Engineering a nanobody against the chaperone NapD

The surface of Burkholderiales NapD covered by this nanobody combined a helix face, a neighbouring strand and adjoining loops, offering small hydrophobic side chains, an aromatic ring, acidic groups and exposed backbone. Nothing was measured, and all structures and outcomes described here were computed predictions.

Target sequence: MGLRRLDLSADHRGLARMTRKTQAVDEIHIAGVIVHTRQPHTVAACSAMDALEGMDVAQFSPEGRVVAVVEAPSAGAVMDLLDQVRGIEGVLNVALVYQHAEPADAMNEEMGP

Starting nanobody: QVQLQESGGGLVQAGGSLRLSCAASGSTSGILGTGWYRQAPGKEREQVAGITSRGLTSYADSVKGRFTISRDNDTVYLQMNSLKPEDTAVYYCAAKKAPGDNPGRWDTYWGQGTQVTVSS

Predicted starting complex, target first:
């Protein structure tokens, strides 16, 4: 069966690859976020953030600082998640510290020979 | 409603160890996280450790490397090693529980406290 999903491969430069319209997203947006919380609420706020799809709490401090990573299909979706975080009890501030978009190209399935 | 009961406090020599327990009972579903706090006479209550529902932990600088928080079902523990006289305090656990389907809000429940005394 020789047809691989990514098929059109290995030239000296660009390999054309099939673009699937049924993929979830064209891009993956990854953002680093720092959240400041009132000290008594930090632990619960972290749990509430972790419950949001695309949000992953990486660490927090007893002083109320939370570091998280957001992965979402668009810049708008990132901002919507941050707005949800702002609504969590005890959250004082949400700062976006970096944002990067990359193609939703999971080349791991297109292993040529 | 959640009730918290601390246990495991007591008198110990400097350098010794104690393990505190915080047992939760009642309606324990929806607990978002638990913290250990302490208050020495004449001082403000301070958080010494916390654990999220996913199990992520954090510690105050004054106890890092000596104290370990952990959770087993509805009981949260604080293992306290290399105890110092400065660790003498009443230790409280507090749990944050979501009151229903309103994510991002919670009620705070406190235990009654357990005395830890570290003699030199």

Numbering runs sequentially along each chain, not by an antibody scheme. Of the binder's three recognition loops, CDR1 lay against the helix, CDR2 spanned helix and strand, and CDR3 reached from the helix to target E89. Each mutant was built on and compared with the baseline, the best design up to that point.

Consider first L56F, which was predicted to hurt binding badly. This CDR2 leucine had rested along the target strand from V57 to F60, and with phenylalanine the binder could not be placed reliably. The larger, more rigid ring may have fitted the strand poorly.

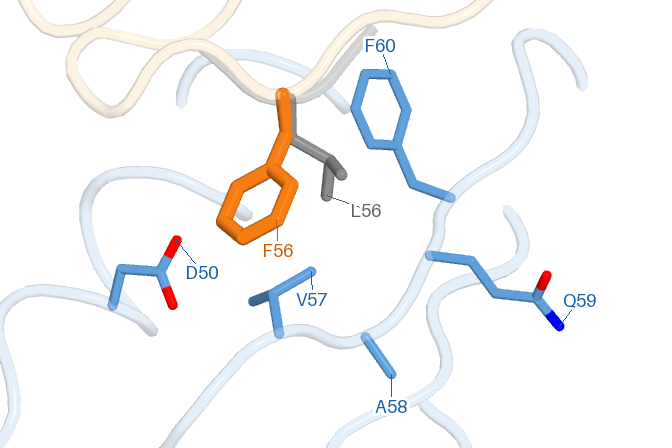
L56F beside target D50 and V57 to F60, with the old side chain gray, the new one orange and target residues blue. In every panel, a dashed line is a polar contact in that particular model; only those that persist from model to model count as bonds in the text.

Relative to the baseline, L56H with G104D made a much poorer predicted binder. Histidine put a polar ring on the strand, while aspartate brought negative charge to a CDR3 position whose backbone had bonded to the acidic target E89. Either could have been responsible, and no dependable complex emerged to distinguish them.

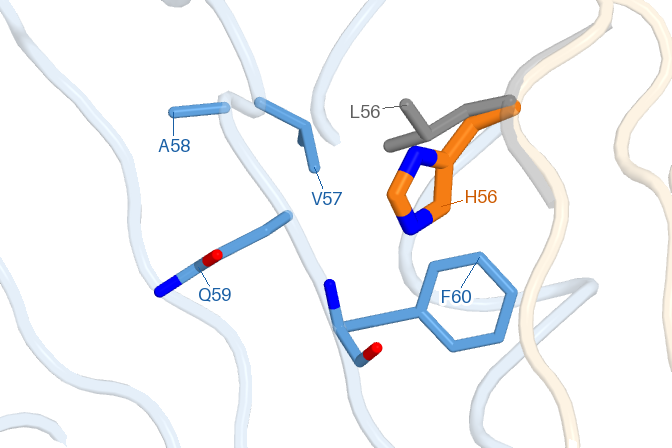
L56H near target V57 to F60, with the mutant overlaid on the earlier pose.

The mutant carrying T52N, S58A and R105A fell far short of the baseline in modelled binding. In CDR2, T52 had contacted target V43 and F60, and S58 had hydrogen-bonded to the F60 backbone; R105 in CDR3 only grazed target E89. The swaps changed both shape and polarity, but the uncertain docking left the cause unresolved.

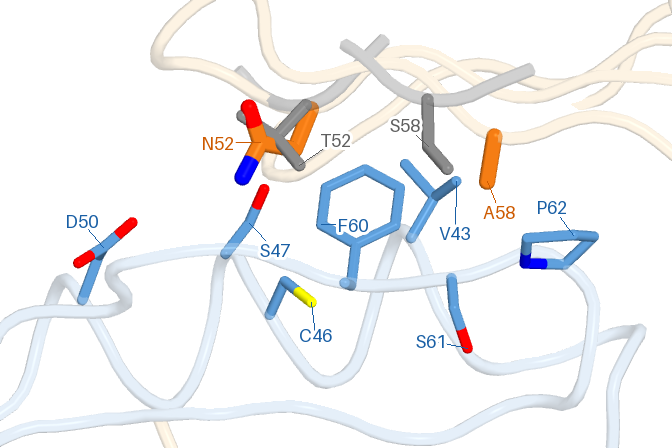
T52N and S58A among target V43, C46, S47 and F60 to P62.

As for I51L with G104T, the nanobody was expected to bind more loosely. Binder I51 in CDR2 had scarcely reached target V43, so its swap may have acted within the nanobody, while branched threonine may have strained the backbone facing target E89. Without a reliable placement, both ideas remained conjecture.

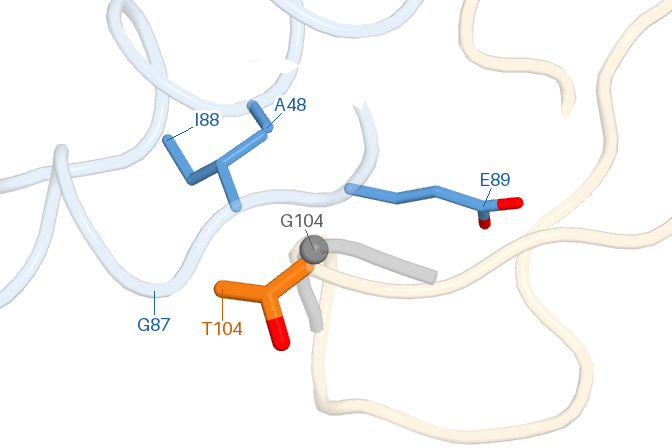
G104T near target A48, G87, I88 and E89.

Take next L32P, L56A and Y59N, which together sharply weakened predicted binding and left the complex ill defined. L32 in CDR1 had lain against target A44 and S47, its backbone bonding to the latter. Proline restricts the backbone, and alanine at 56 removes most of a strand-covering side chain, making both plausible causes. Binder Y59 had only brushed target P62.

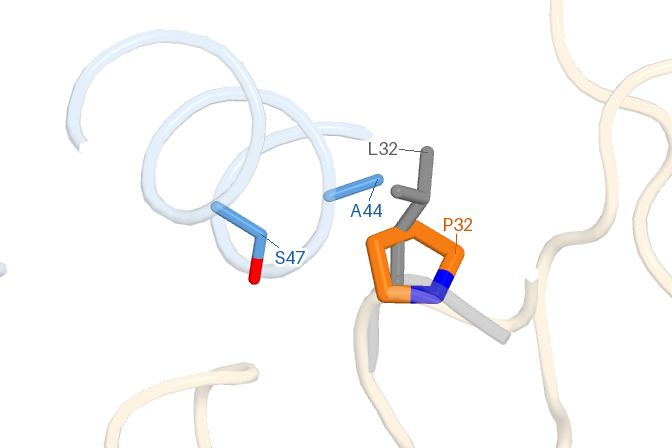
L32P beside target A44 and S47, with the mutant overlaid on the earlier pose.

Compared with the baseline, G104R with W106Q made a better predicted binder. In CDR3, arginine kept the backbone bond to target E89 and added packing against G87 and I88. Glutamine gave up tryptophan's contacts with target A45 and I88 but stayed against H41, A44 and E89, hydrogen-bonding to the H41 backbone. Arginine's long stem may have compensated for the lost ring, although neither swap was tested alone. Both entered the baseline.

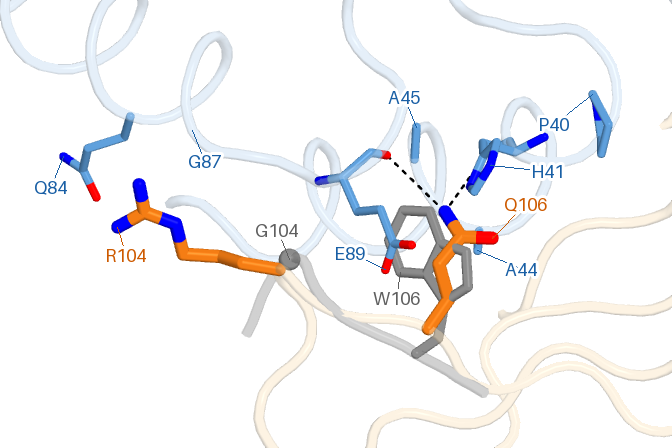
W106Q and G104R with target H41, A44, A45, G87 and E89.

The mutant with R54G and S58R greatly underperformed this new baseline in computed binding, and its position on NapD was uncertain. R54 in CDR2 had formed salt bridges with target D50 and D56, which glycine cannot do. Arginine at 58 may also have crowded target F60, where a small serine had fitted.

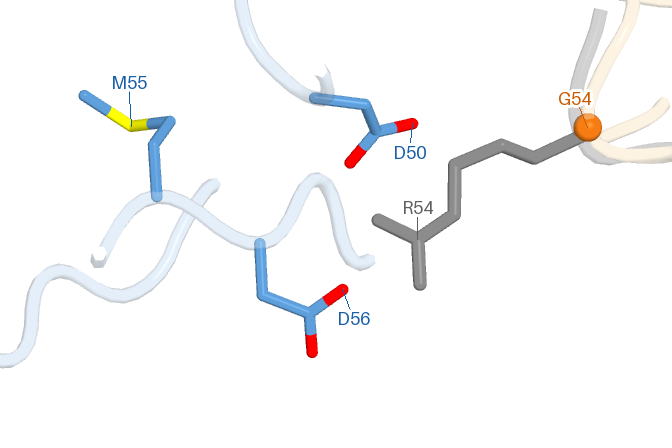
R54G near target D50, M55 and D56, with the mutant overlaid on the earlier pose.

With P103L, the nanobody was predicted to bind far more loosely. This CDR3 proline had rested on target A48, and the mutant yielded no trustworthy arrangement. Proline's rigidity may have helped shape the loop in this particular baseline.

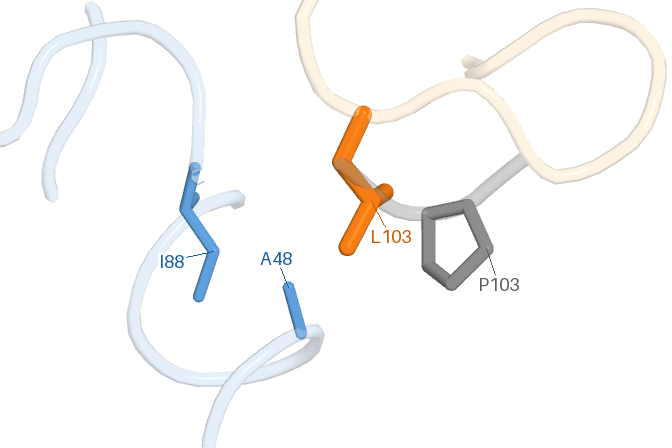
P103L near target A48 and I88, with the mutant overlaid on the earlier pose.

Now consider P103L together with T108V, which also hurt modelled binding severely. Binder T108 in CDR3 had made no lasting target contact, and exchanging its hydroxyl for a methyl did not restore a well-defined complex.

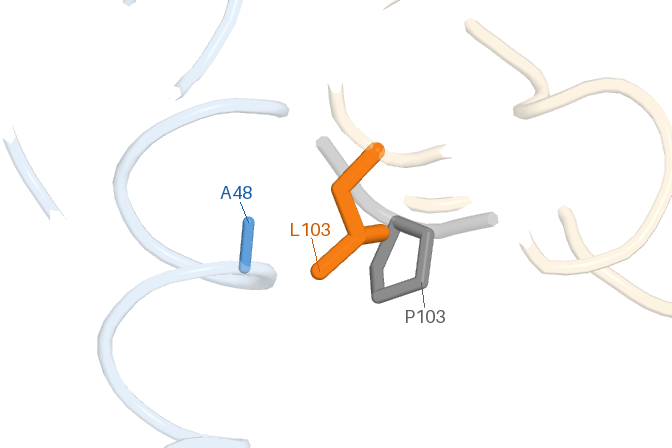
P103L beside target A48.

Relative to the baseline, K96N made a far better predicted binder. Like lysine, the CDR3 asparagine hydrogen-bonded to the backbone of target P40 and touched A44. The gains lay in the binder's framework, where Y37 and Q47 formed hydrogen bonds to target Q39 and Y37 met P40; meanwhile binder L56 lost contact with target Q59. The shorter, neutral side chain may have let the framework settle closer. K96N was carried forward.

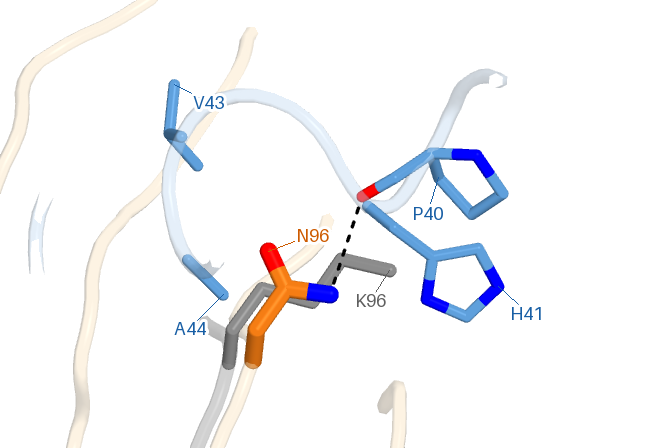
K96N with target P40, H41, V43 and A44.

The S58N mutant trailed the updated baseline in predicted binding. Asparagine retained serine's hydrogen bond and packing with target F60 and reached S61 and P62 as well. These contacts did not explain the decline, a reminder that touching more residues need not mean fitting better.

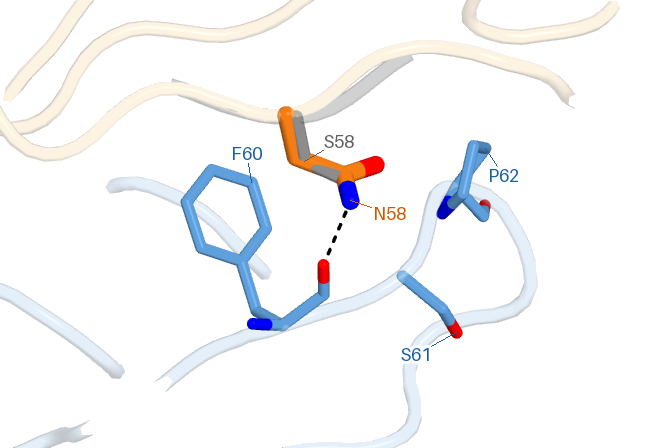
S58N beside target F60, S61 and P62.

As for T34D with S58A, the nanobody was expected to bind about as well as the baseline, which was retained. Position 34 in CDR1 still only skimmed target V43. Alanine at 58 lost the hydrogen bond to target F60 but kept the packing, suggesting that this bond was dispensable here. Binder L56 regained target Q59, while binder L32 stopped packing against target S47.

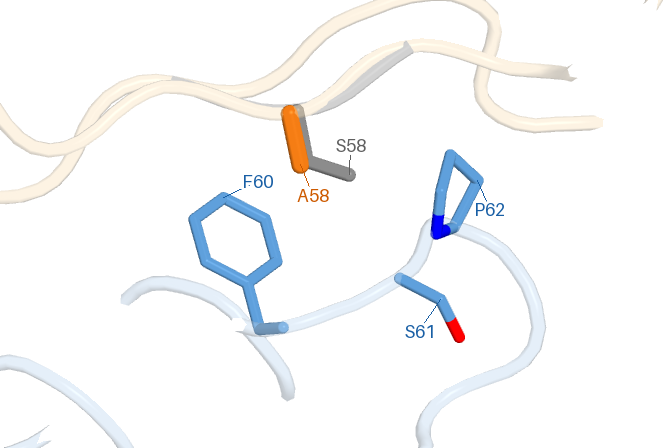
S58A beside target F60, S61 and P62.

Turn to P103L, R104F and T108V, which together helped predicted binding. Phenylalanine preserved arginine's contacts with target G87, I88 and E89 and added Q84, plausibly because a flat ring suited that helix end. Binder L103 lay only marginally against target A48 and A51, and V108 met target P40, as threonine by then did. Binder Q106 gained a hydrogen bond to the target E89 backbone, while binder T52 lost target V43.

All three swaps joined the baseline. P103L and T108V had fared badly before, but K96N and R104F were now both present, so the reversal could not be assigned to one swap.

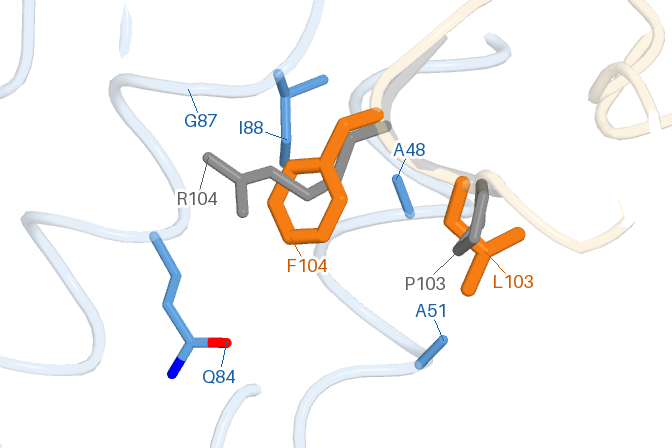
R104F and P103L with target A48, A51, Q84, G87 and I88.

Against that baseline, T34S, S53F and Y59S made a roughly equivalent predicted binder and were not kept. In CDR2, phenylalanine at 53 lost serine's side-chain hydrogen bond to target S47, but the backbone bond survived, perhaps limiting the cost. Binder positions 34 and 59 remained peripheral. Binder T52 recovered target V43, while binder L32 lost its packing against target S47.

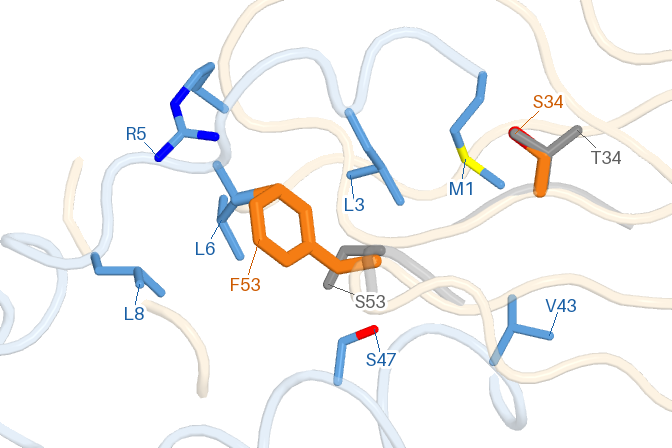
S53F and T34S near target V43, S47 and N-terminal residues including L3 and R5, with the old binder overlaid on the new pose.

The mutant bearing L32N, L56R and R105S underperformed the baseline in computed binding. Contacts at binder positions 32 and 105 were unchanged. Arginine at 56 hydrogen-bonded to the backbone of target V57 and A58 but left Q59, and binder R54 shifted its hydrogen bond from the backbone of target V57 to that of D50. Binder Q106 also lost bonds to the backbone of target H41 and E89. The two arginines may have competed for the strand, though no swap was isolated.

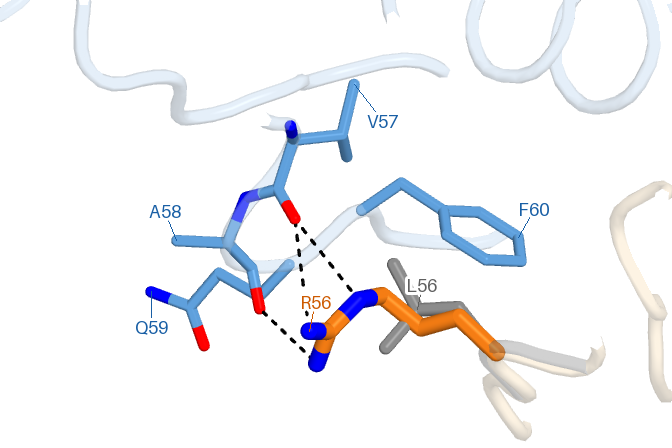
L56R along target V57 to F60.

With L32I and T34V, the nanobody was predicted to bind much like the baseline, which stayed in place. Isoleucine reproduced leucine's contacts with target A44 and S47, and valine remained at the fringe of target V43, as might be expected from side chains of similar size.

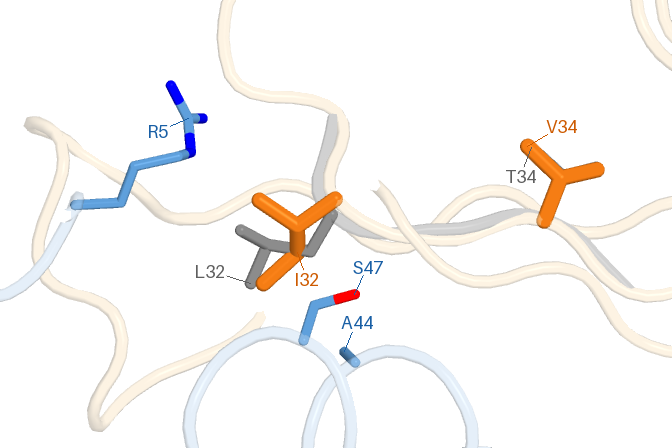
L32I and T34V near target R5, A44 and S47, with the old binder overlaid on the new pose.

The best design therefore carried K96N, P103L, G104F, W106Q and T108V, all in CDR3. Its predicted binding was far better than that of the starting nanobody, and its interface was modelled with confidence.

Final nanobody: QVQLQESGGGLVQAGGSLRLSCAASGSTSGILGTGWYRQAPGKEREQVAGITSRGLTSYADSVKGRFTISRDNDTVYLQMNSLKPEDTAVYYCAANKAPGDNLFRQDVYWGQGTQVTVSS

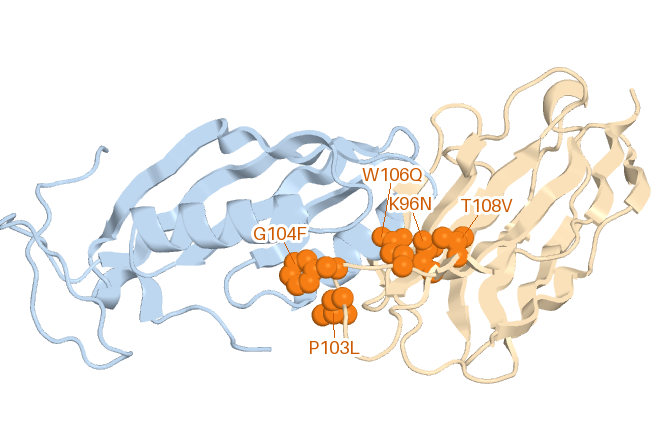
The final complex, with NapD pale blue, the nanobody pale orange and side chains that differ from the start as orange spheres.

On the target's strand side, the predictions favored keeping the original CDR2: leucine at 56 along the strand, arginine at 54 facing target D50 and D56, and small residues at 52 and 58 beside target F60. On the helix, either leucine or isoleucine served at binder position 32. In CDR3 they favored asparagine at 96, the one gain traced to a single swap, which came with framework contacts to target Q39 and P40. In combination, they also favored glutamine at 106 bonding to target H41 and E89, and a large side chain such as phenylalanine at 104 covering target Q84, G87 and I88.

The predictions argued against phenylalanine at binder position 56 and asparagine at 58, and against leucine at 103 without the accompanying CDR3 changes. Less directly, through combined swaps, they disfavored the other replacements tried for L56, proline at 32, aspartate or threonine at 104, and removal of the arginine that paired with the target's acidic patch.